Target, a DUF3842 family protein from a Tissierellia bacterium: MKTILVIDGQGGRLGSELVEKLLKLEEEFELIGIGTNSLATQAMIKAGCNMCATGENPVVFNSKTADLIIGPIGIVIANSLLGEITPNMARAVGESPGKKILIPINKCDNFVIAAQTHNFKDLIDMAIEKVKQELA

Starting design, a minibinder of 94 residues: GRRRRLTLTLFRRDGRPVLHALAADGEVLSATLSEAIARDFLDRPSDFLRERGFRVTSNPVEVIGDTPFVVVSAVAEDPDDDITADLRRRFPLS

Modelled complex:
């Protein structure tokens, strides 16, 4: 049984979309949703994630044993998401033995992703397809 | 020998390639690379680092789409006591 860790921040839009699509997969897995803030956590709970937590320590703790870690590209960049991603969070995710599936969402502030030819919905579908490949 | 564990990240910020180095006690380097150096690192991350005295301990990473990005776990071997100064010597920064 593989464990999939979804990490998101800010409004939780990416995390909730990932949770909705992951829960429709036929493959078996454990799903953990962690928000950097309570709004992001609540968005994932509302999308159907039953195992959720908020904050730095849940990211650090759960990154150690996750088989897959999915989230915006900023979860491995210290002080991204306007500081919601702490250095401890970024390090824990980057050092995790789990596979990181990072989604290049153009968020505000000091992180600029090169021009994307894929819209938000396509990026999510691509991420879900990678998850299916890892679960097979 | 002495060793320092680092997470090294290459990404673009405001159109410029930025190298981040993150150690256990926080960020120890944030600097702009030249386009040529950044391209070299992006094209062959493990070999690029090994040539500069790192032992690569990379974990699997998938960046969705075609976004240029590197995140690599590595150990700096035989670093100077001042890790930031040591890292600046390993990467031709300007």
């Amino acid at each position: 049984m593989k464990t999939i860790l979804v990490i998101d921040g800010q409004g939780g839009r990416l995390g909730s979309e990932l949770v909705e699509k992951l829960l429709k997969l036929e493959e078996e897995f454990e799903l953990i949703g962690i928000g950097t803030n309570s709004l992001a956590t609540q968005a994932m709970i509302k999308a159907g994630c039953n195992m959720c937590a908020t904050g730095e320590n849940p990211v650090v703790f759960n990154s150690k044993t996750a088989d897959l870690i999915i989230g915006p590209i900023g979860i491995v960049i210290a002080n991204s998401l306007l500081g919601e991603i702490t250095p401890n969070m970024a390090r824990a995710v980057g050092e995790s033995p789990g596979k990181k599936i990072l989604i290049p969402i153009n968020k505000c502030d000091n992180f600029v992703i090169a021009a994307q030819t894929h819209n938000f919905k396509d990026l999510i579908d691509m991420a879900i397809e990678k998850v299916k490949q890892e679960l097979a | 020998g002495r060793r320092r564990r680092l997470t090294l990240t290459l990404f673009r910020r405001d159109g410029r390639p930025v190298l981040h180095a993150l150690a256990a006690d926080g960020e120890v380097l944030s600097a702009t690379l030249s386009e040529a150096i950044a391209r070299d690192f992006l094209d062959r991350p493990s070999d690029f680092l090994r040539e500069r005295g790192f032992r690569v301990t990379s974990n699997p990473v998938e960046v969705i789409g075609d976004t240029p990005f590197v995140v690599v776990s590595a150990v700096a071997e035989d670093p100077d006591d001042d890790i930031t100064a040591d890292l600046r010597r390993r990467f031709p920064l300007s």

The site on the target combines a strand running from Lys99 to Ile103, a hydrophobic patch around Ile73, Val76, Ile77 and Phe111, and helical surfaces around Arg91 and Met126. The binder pairs its backbone with that strand and lays side chains over the neighboring surfaces.

All structures and binding effects described here come from computation, and none has been measured. Mutated residues always belong to the binder, and the partners they touch belong to the target.

## Trial 1

What happens with leucine in place of Phe11 and tryptophan in place of Leu22? Phe11 rests on the target's Ile77 and Phe111, and Leu22 on Ala78, Pro87, Ala90 and Arg91.

Result: Predicted affinity decreases sharply, and the binder cannot be placed reliably. Lost aromatic surface at 11 or crowding at 22 could be responsible.

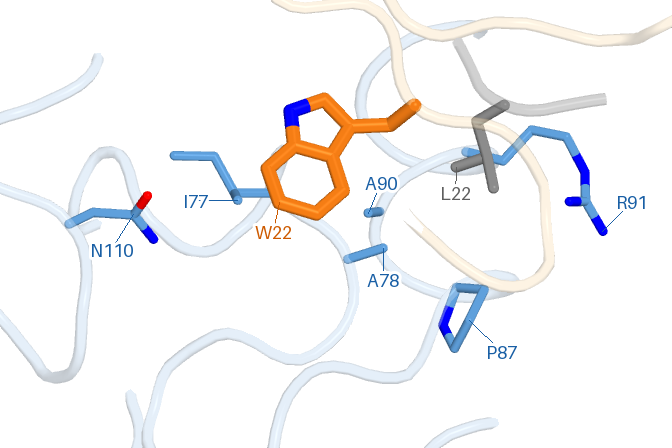
Tryptophan in place of Leu22 near Ala78, Pro87, Ala90 and Arg91, with the old side chain gray, the new one orange and target residues blue. Throughout, dashed lines are the polar contacts of just the one model drawn; a bond that most other predictions lack is treated as absent in the text.

## Trial 2

How does the design fare with valine in place of Phe11 and asparagine in place of Ala24? Phe11 covers Ile77 and Phe111, while the Ala24 backbone hydrogen-bonds to Arg91.

Result: The calculation strongly disfavors the pair and yields no dependable pose. Valine may be too short to cover the patch, though asparagine could also disturb its loop.

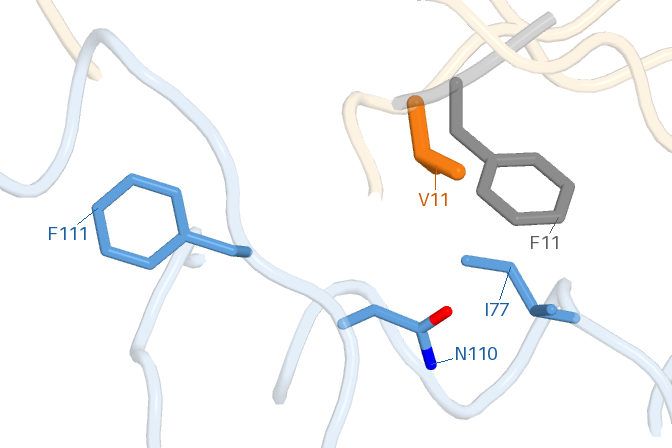
Valine in place of Phe11, beside the target's Ile77, Asn110 and Phe111.

## Trial 3

What does leucine in place of Ser73 do? This strand serine hydrogen-bonds to the backbone of the target's Gly94.

Result: The variant is far inferior by the score. Leucine packs against Gly94, and the binder's Arg5 gains a salt bridge with Glu95. In this setting, these contacts apparently fail to repay the lost hydrogen bond.

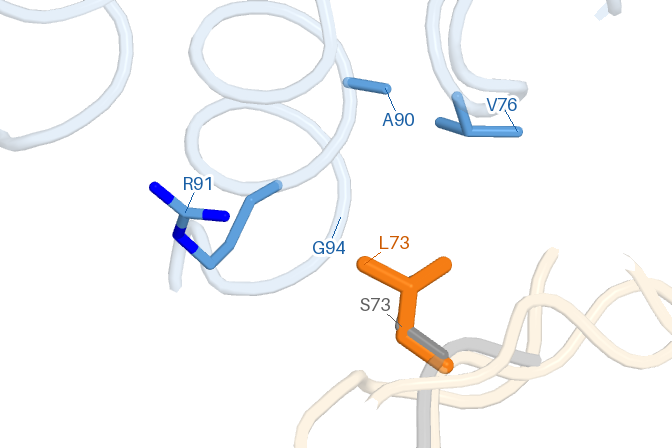
Leucine in place of Ser73 near Val76, Ala90, Arg91 and Gly94, with the old binder superposed on the new pose.

## Trial 4

What follows from arginine in place of Glu62? The glutamate forms salt bridges with Lys99 and Lys130, touches Ile101, and pairs its backbone with Lys100 and Leu102.

Result: The mutation is predicted to destabilize the complex greatly, leaving its arrangement uncertain. A positive charge between lysines probably turns attraction into repulsion.

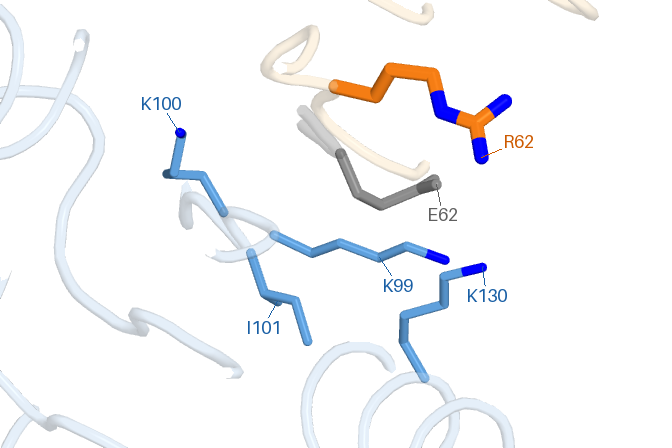
Arginine in place of Glu62, with the target's Lys99, Lys100, Ile101 and Lys130.

## Trial 5

What is the effect of isoleucine in place of Ala24, the loop residue whose backbone hydrogen-bonds to Arg91?

Result: Predicted affinity decreases steeply, with no trustworthy pose. Isoleucine has the same backbone groups, so its branched side chain may distort the loop or crowd the arginine.

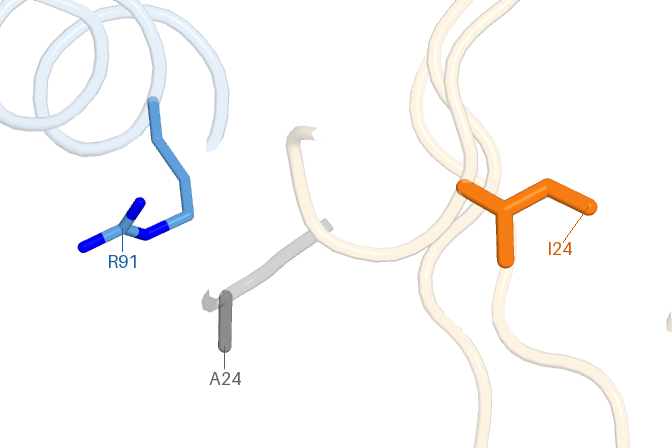
Isoleucine in place of Ala24 near Arg91, with the variant superposed on the earlier pose.

## Trial 6

What about histidine in place of Phe11 and asparagine in place of Arg12? Phe11 lies against Ile77 and Phe111, and Arg12 makes a backbone hydrogen bond with Val112.

Result: This pair is heavily disfavored by the calculation, which finds no convincing placement. Histidine's polar ring may suit the hydrophobic patch poorly, and asparagine tends to support strands less well than arginine.

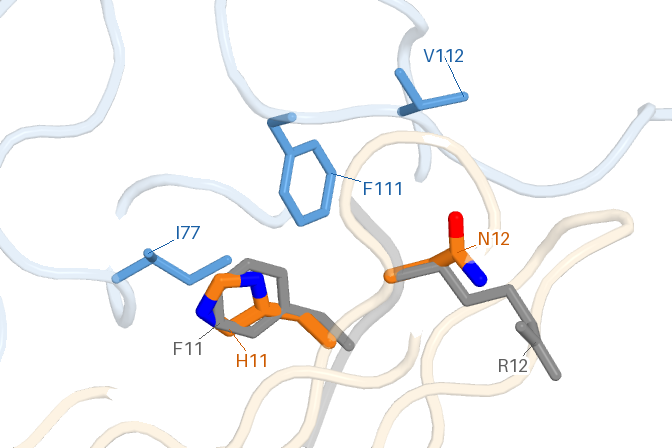
Histidine in place of Phe11 and asparagine in place of Arg12 near Ile77, Phe111 and Val112, superposed on the earlier pose.

## Trial 7

What comes of tryptophan in place of Glu62 and isoleucine in place of Val71? Glu62 bridges to Lys99 and Lys130, and Val71 contacts Val76.

Result: By the score, the variant is much inferior, and its pose is unreliable. Like arginine, tryptophan removes the negative charge at 62. That is a plausible cause, although isoleucine's share is unknown.

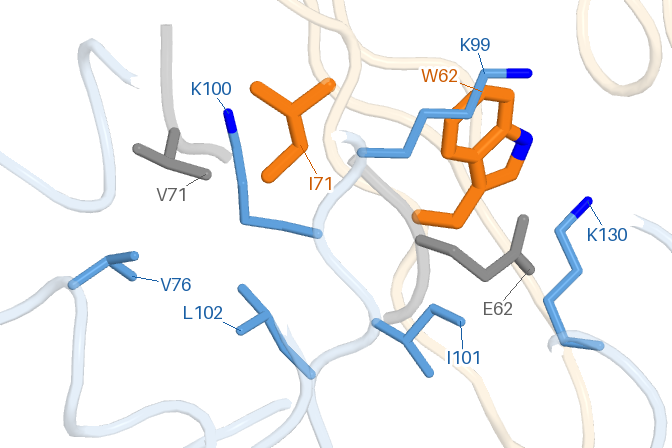
Tryptophan in place of Glu62 and isoleucine in place of Val71, with Val76, Lys99, Leu102 and Lys130.

## Trial 8

How does leucine in place of Val71, the strand residue resting on Val76, affect the design?

Result: Predicted affinity increases, making this the best design so far. Leucine keeps Val76 and also reaches Gly94, so its extra length probably fills space that valine leaves open. The binder's Val63 gains contact with Pro104, while its Phe69 leaves Ile77 and its Ser73 loses the hydrogen bond to Gly94.

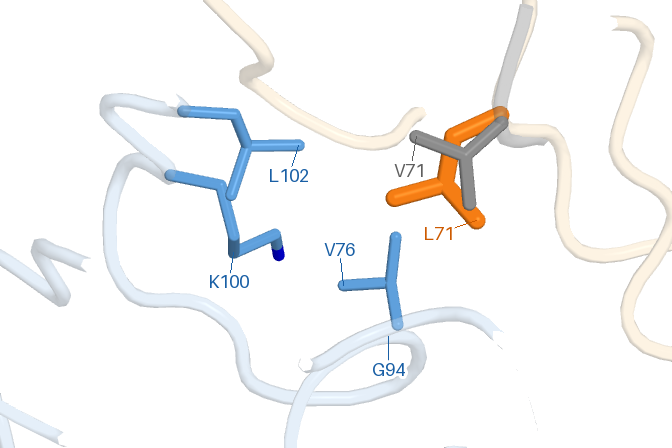
Leucine in place of Val71, among the target's Val76, Gly94, Lys100 and Leu102.

## Trial 9

With Leu71 carried forward, what does isoleucine in place of Arg5 do? The arginine only grazes Glu95.

Result: A large destabilization of the complex is predicted, and no clear pose emerges. So faint a contact does not explain this, though longer-range attraction to Glu95 might matter.

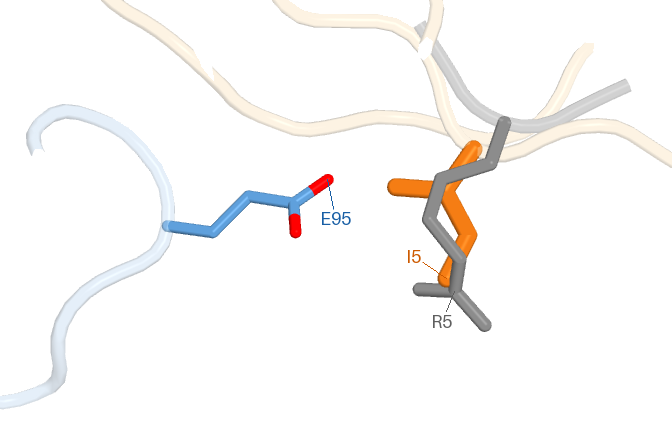
Isoleucine in place of Arg5 near Glu95, with the variant superposed on the earlier pose.

## Trial 10

What happens with glutamine in place of Thr7 and leucine in place of Ser73? Thr7 makes only marginal contact with Arg91 and Glu95, as Ser73 now does with Gly94 and Glu95.

Result: The calculation favors the pair, and both join Leu71 in the best design so far. Gln7 hydrogen-bonds to the backbone of Val76 and Ala90, and Leu73 packs on Gly94 and Glu95. The binder's His20 gains Ala78, while its Pro60 and Glu62 lose their backbone bonds to Lys100. Unlike in trial 3, Ser73 has no hydrogen bond to give up, which may make leucine acceptable. Glutamine could also account for the gain.

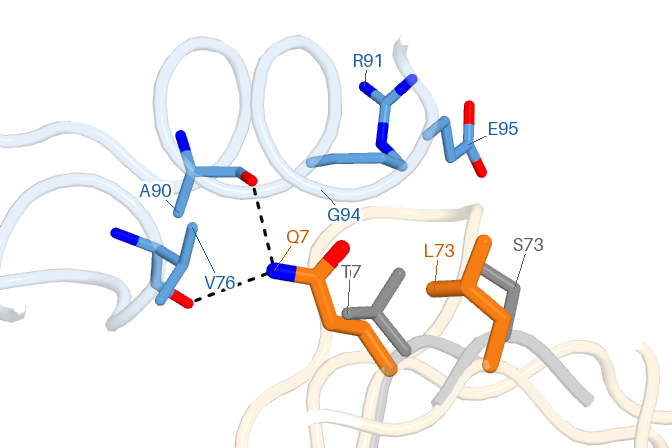
Glutamine in place of Thr7 and leucine in place of Ser73, with Val76, Ala90, Gly94 and Glu95.

## Trial 11

What is the outcome of glutamine in place of Gly65 and alanine in place of Leu71? The loop glycine brushes His118 and Met126, and Leu71 sits on Val76.

Result: Predicted affinity decreases greatly. Gln65 touches Pro104 and hydrogen-bonds to His118, but Ala71 scarcely reaches Val76, and the binder's Thr67 loses its hydrogen bond to Gln116. Thinner packing at 71 fits trial 8, although replacing a flexible glycine may also strain the loop.

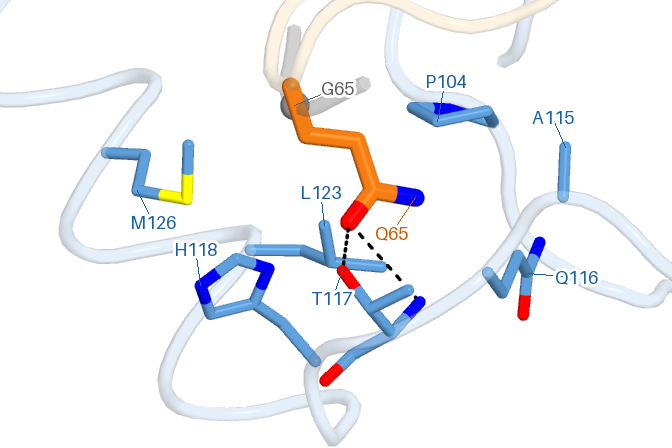
Glutamine in place of Gly65, near the target's Pro104, Gln116, His118 and Met126.

## Trial 12

How does isoleucine in place of Phe11 fare against Ile77 and Phe111, which the ring currently covers?

Result: It is inferior by the score. Isoleucine keeps both partners, and the binder's Glu62 gains a salt bridge with Lys130, so the contacts alone do not explain the decline. A broad aromatic ring probably fits this patch more fully.

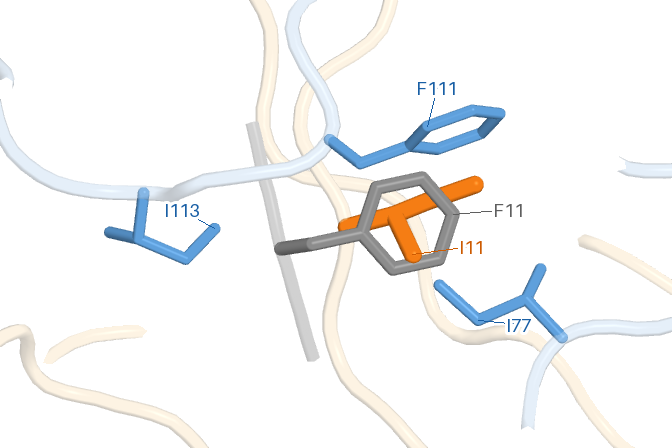
Isoleucine in place of Phe11, beside the target's Ile77, Phe111 and Ile113.

## Trial 13

What changes with glutamate in place of Leu73, which lies against Gly94 and Glu95?

Result: The mutation is predicted to destabilize the complex. Glutamate touches the same residues but brings its negative charge close to Glu95, a likely source of repulsion. The binder's Gln7 also loses its bond to Val76, and new contacts, including one from the binder's Asp14 to Asn110, do not compensate.

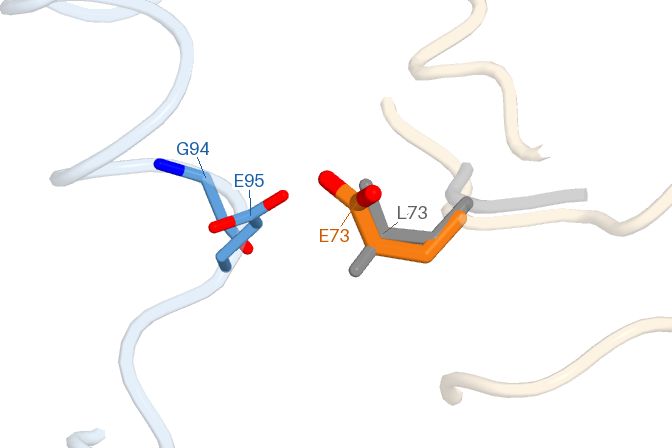
Glutamate in place of Leu73, beside the target's Gly94 and Glu95.

## Trial 14

What follows from glutamine in place of both Phe11 and Leu22? The first covers Ile77 and Phe111, and the second nestles among Ala78, Pro87, Ala90 and Arg91.

Result: The calculation strongly disfavors this variant and cannot dock it with confidence. Polar amides probably make poor substitutes on these largely nonpolar surfaces, though the two effects cannot be separated.

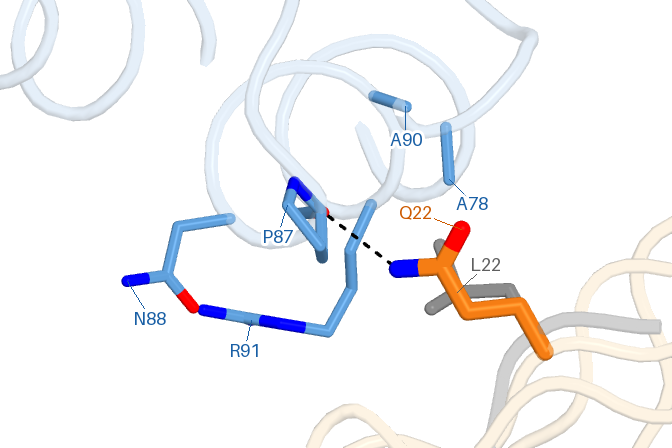
Glutamine in place of Leu22, with the target's Ala78, Pro87, Ala90 and Arg91.

## Trial 15

What does glutamine in place of Gly26 do? This strand glycine lightly touches Pro87.

Result: Predicted affinity decreases by a wide margin. Glutamine finds no lasting partner, and the binder's His20 and Leu22 lose Ile77 and Ala78 respectively, although its Pro60 regains pairing with Lys100. The side chain may unsettle nearby packing while offering nothing in return.

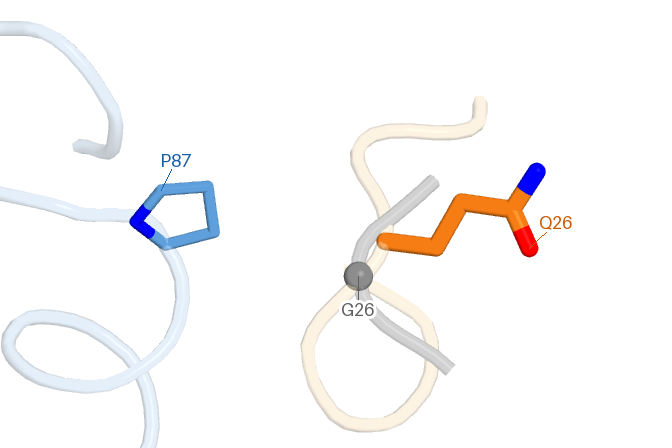
Glutamine in place of Gly26, near the target's Pro87.

## Trial 16

What about asparagine in place of Gln7 and tryptophan in place of Ile64? Gln7 bonds to the backbone of Val76 and Ala90. Ile64 packs among Ile101, Met126, Ala127 and Lys130, and pairs its backbone with Leu102.

Result: The pair is far inferior by the score, with no credible pose. Asparagine may be too short to reach, tryptophan too large to fit, or both.

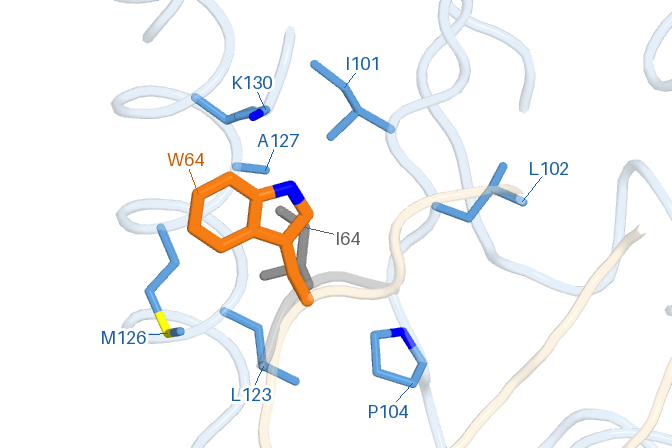
Tryptophan in place of Ile64, with the target's Ile101, Leu123, Met126, Ala127 and Lys130.

## Trial 17

What is the effect of alanine in place of Leu22, which contacts Ala78, Pro87, Ala90 and Arg91?

Result: This mutation alone is predicted to destabilize the complex severely, and the binder's position becomes uncertain. A methyl group presumably leaves empty the hollow that leucine fills.

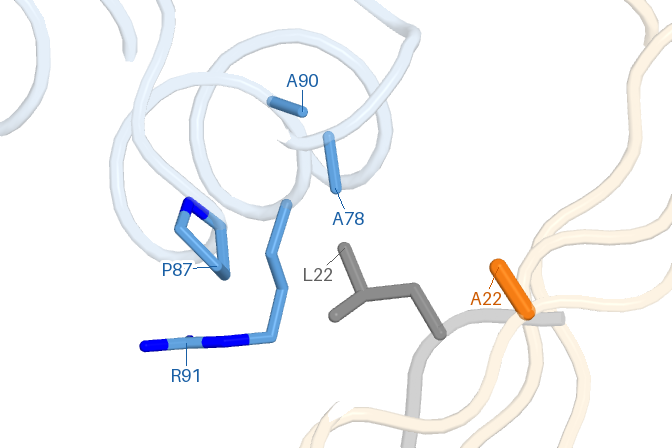
Alanine in place of Leu22, among the target's Ala78, Pro87, Ala90 and Arg91.

## Trial 18

How does the design fare with serine in place of Val28 and methionine in place of Ile64? Val28 skims Ala78 and Asn79, while Ile64 sits between Ile101 and the helix bearing Met126.

Result: The calculation disfavors the pair heavily. Both new residues keep the old partners. The binder's Thr67 loses its bond to Gln116, while its Val61 and Glu62 gain contacts, which leaves the large drop unexplained. Losing branched side chains that stiffen the backbone may contribute.

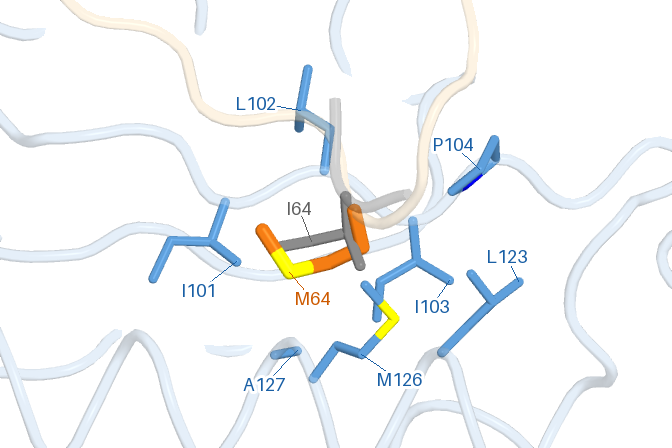
Methionine in place of Ile64, with the target's Ile101, Leu102, Leu123, Met126 and Ala127.

## Trial 19

What happens with aspartate in place of Gly26 and arginine in place of Asn59? Gly26 just brushes Pro87, and the loop residue Asn59 has no stable target partner.

Result: Predicted affinity increases, and both mutations are kept. Asp26 packs on Pro87 and forms a salt bridge with Arg91, while Arg59 hydrogen-bonds to the Glu95 backbone. The binder's Ala23 gains a backbone bond to Arg91 and its Pro60 pairs with Lys100, though its Leu22 leaves Ala90 and its Leu73 leaves Gly94. Charge pairing may explain why aspartate fits where glutamine does not, but neither mutation is tested alone.

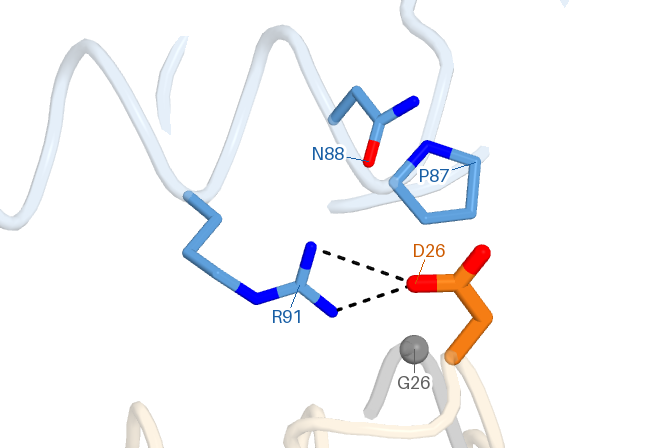
Aspartate in place of Gly26, near the target's Pro87, Asn88 and Arg91.

## What the target wants

The best design overall carries Gln7, Asp26, Arg59, Leu71 and Leu73. It is far superior to the starting design by the score, and its interface is predicted with confidence.

Final sequence: GRRRRLQLTLFRRDGRPVLHALAADDEVLSATLSEAIARDFLDRPSDFLRERGFRVTSRPVEVIGDTPFVLVLAVAEDPDDDITADLRRRFPLS

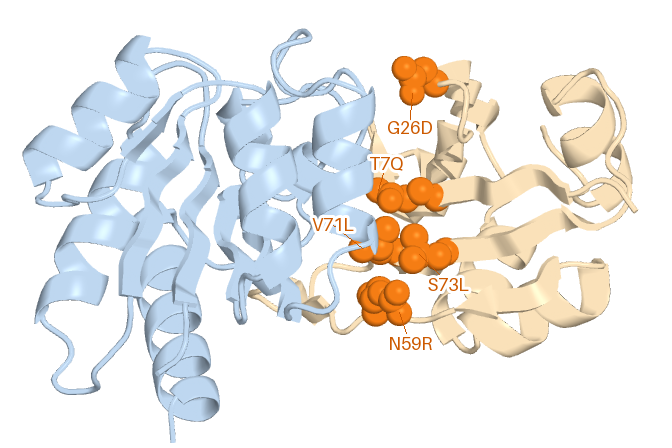
The final complex, with the target pale blue, the binder pale orange and side chains that differ from the start as orange spheres.

The predictions favor a binder that pairs its backbone with the target's Lys100, Leu102 and Val112 and surrounds those bonds with well-fitted hydrophobic side chains. On the binder, that means aromatic Phe11 over Ile77 and Phe111, Leu22 between Ala78 and Pro87, and branched Ile64 between Ile101 and the Met126 helix. Val61, Val63 and Phe69, none of them varied here, cover Leu102. Leucine is preferred at 71, although it makes no firm target contact in the final model.

Among polar residues, the calculation favors Glu62 between the target's Lys99 and Lys130. It also favors two pairs: Gln7, reaching the target backbone, with Leu73, and Asp26, facing Arg91, with Arg59.

The predictions argue against smaller or polar residues at binder positions 11 and 22, bulk at 24, glutamine at 26, replacing Arg5 with isoleucine, and giving up the acid at 62. Above all, charges should complement their neighbors, so avoid a positive side chain at 62 beside the target's lysines or a negative one at 73 beside its Glu95.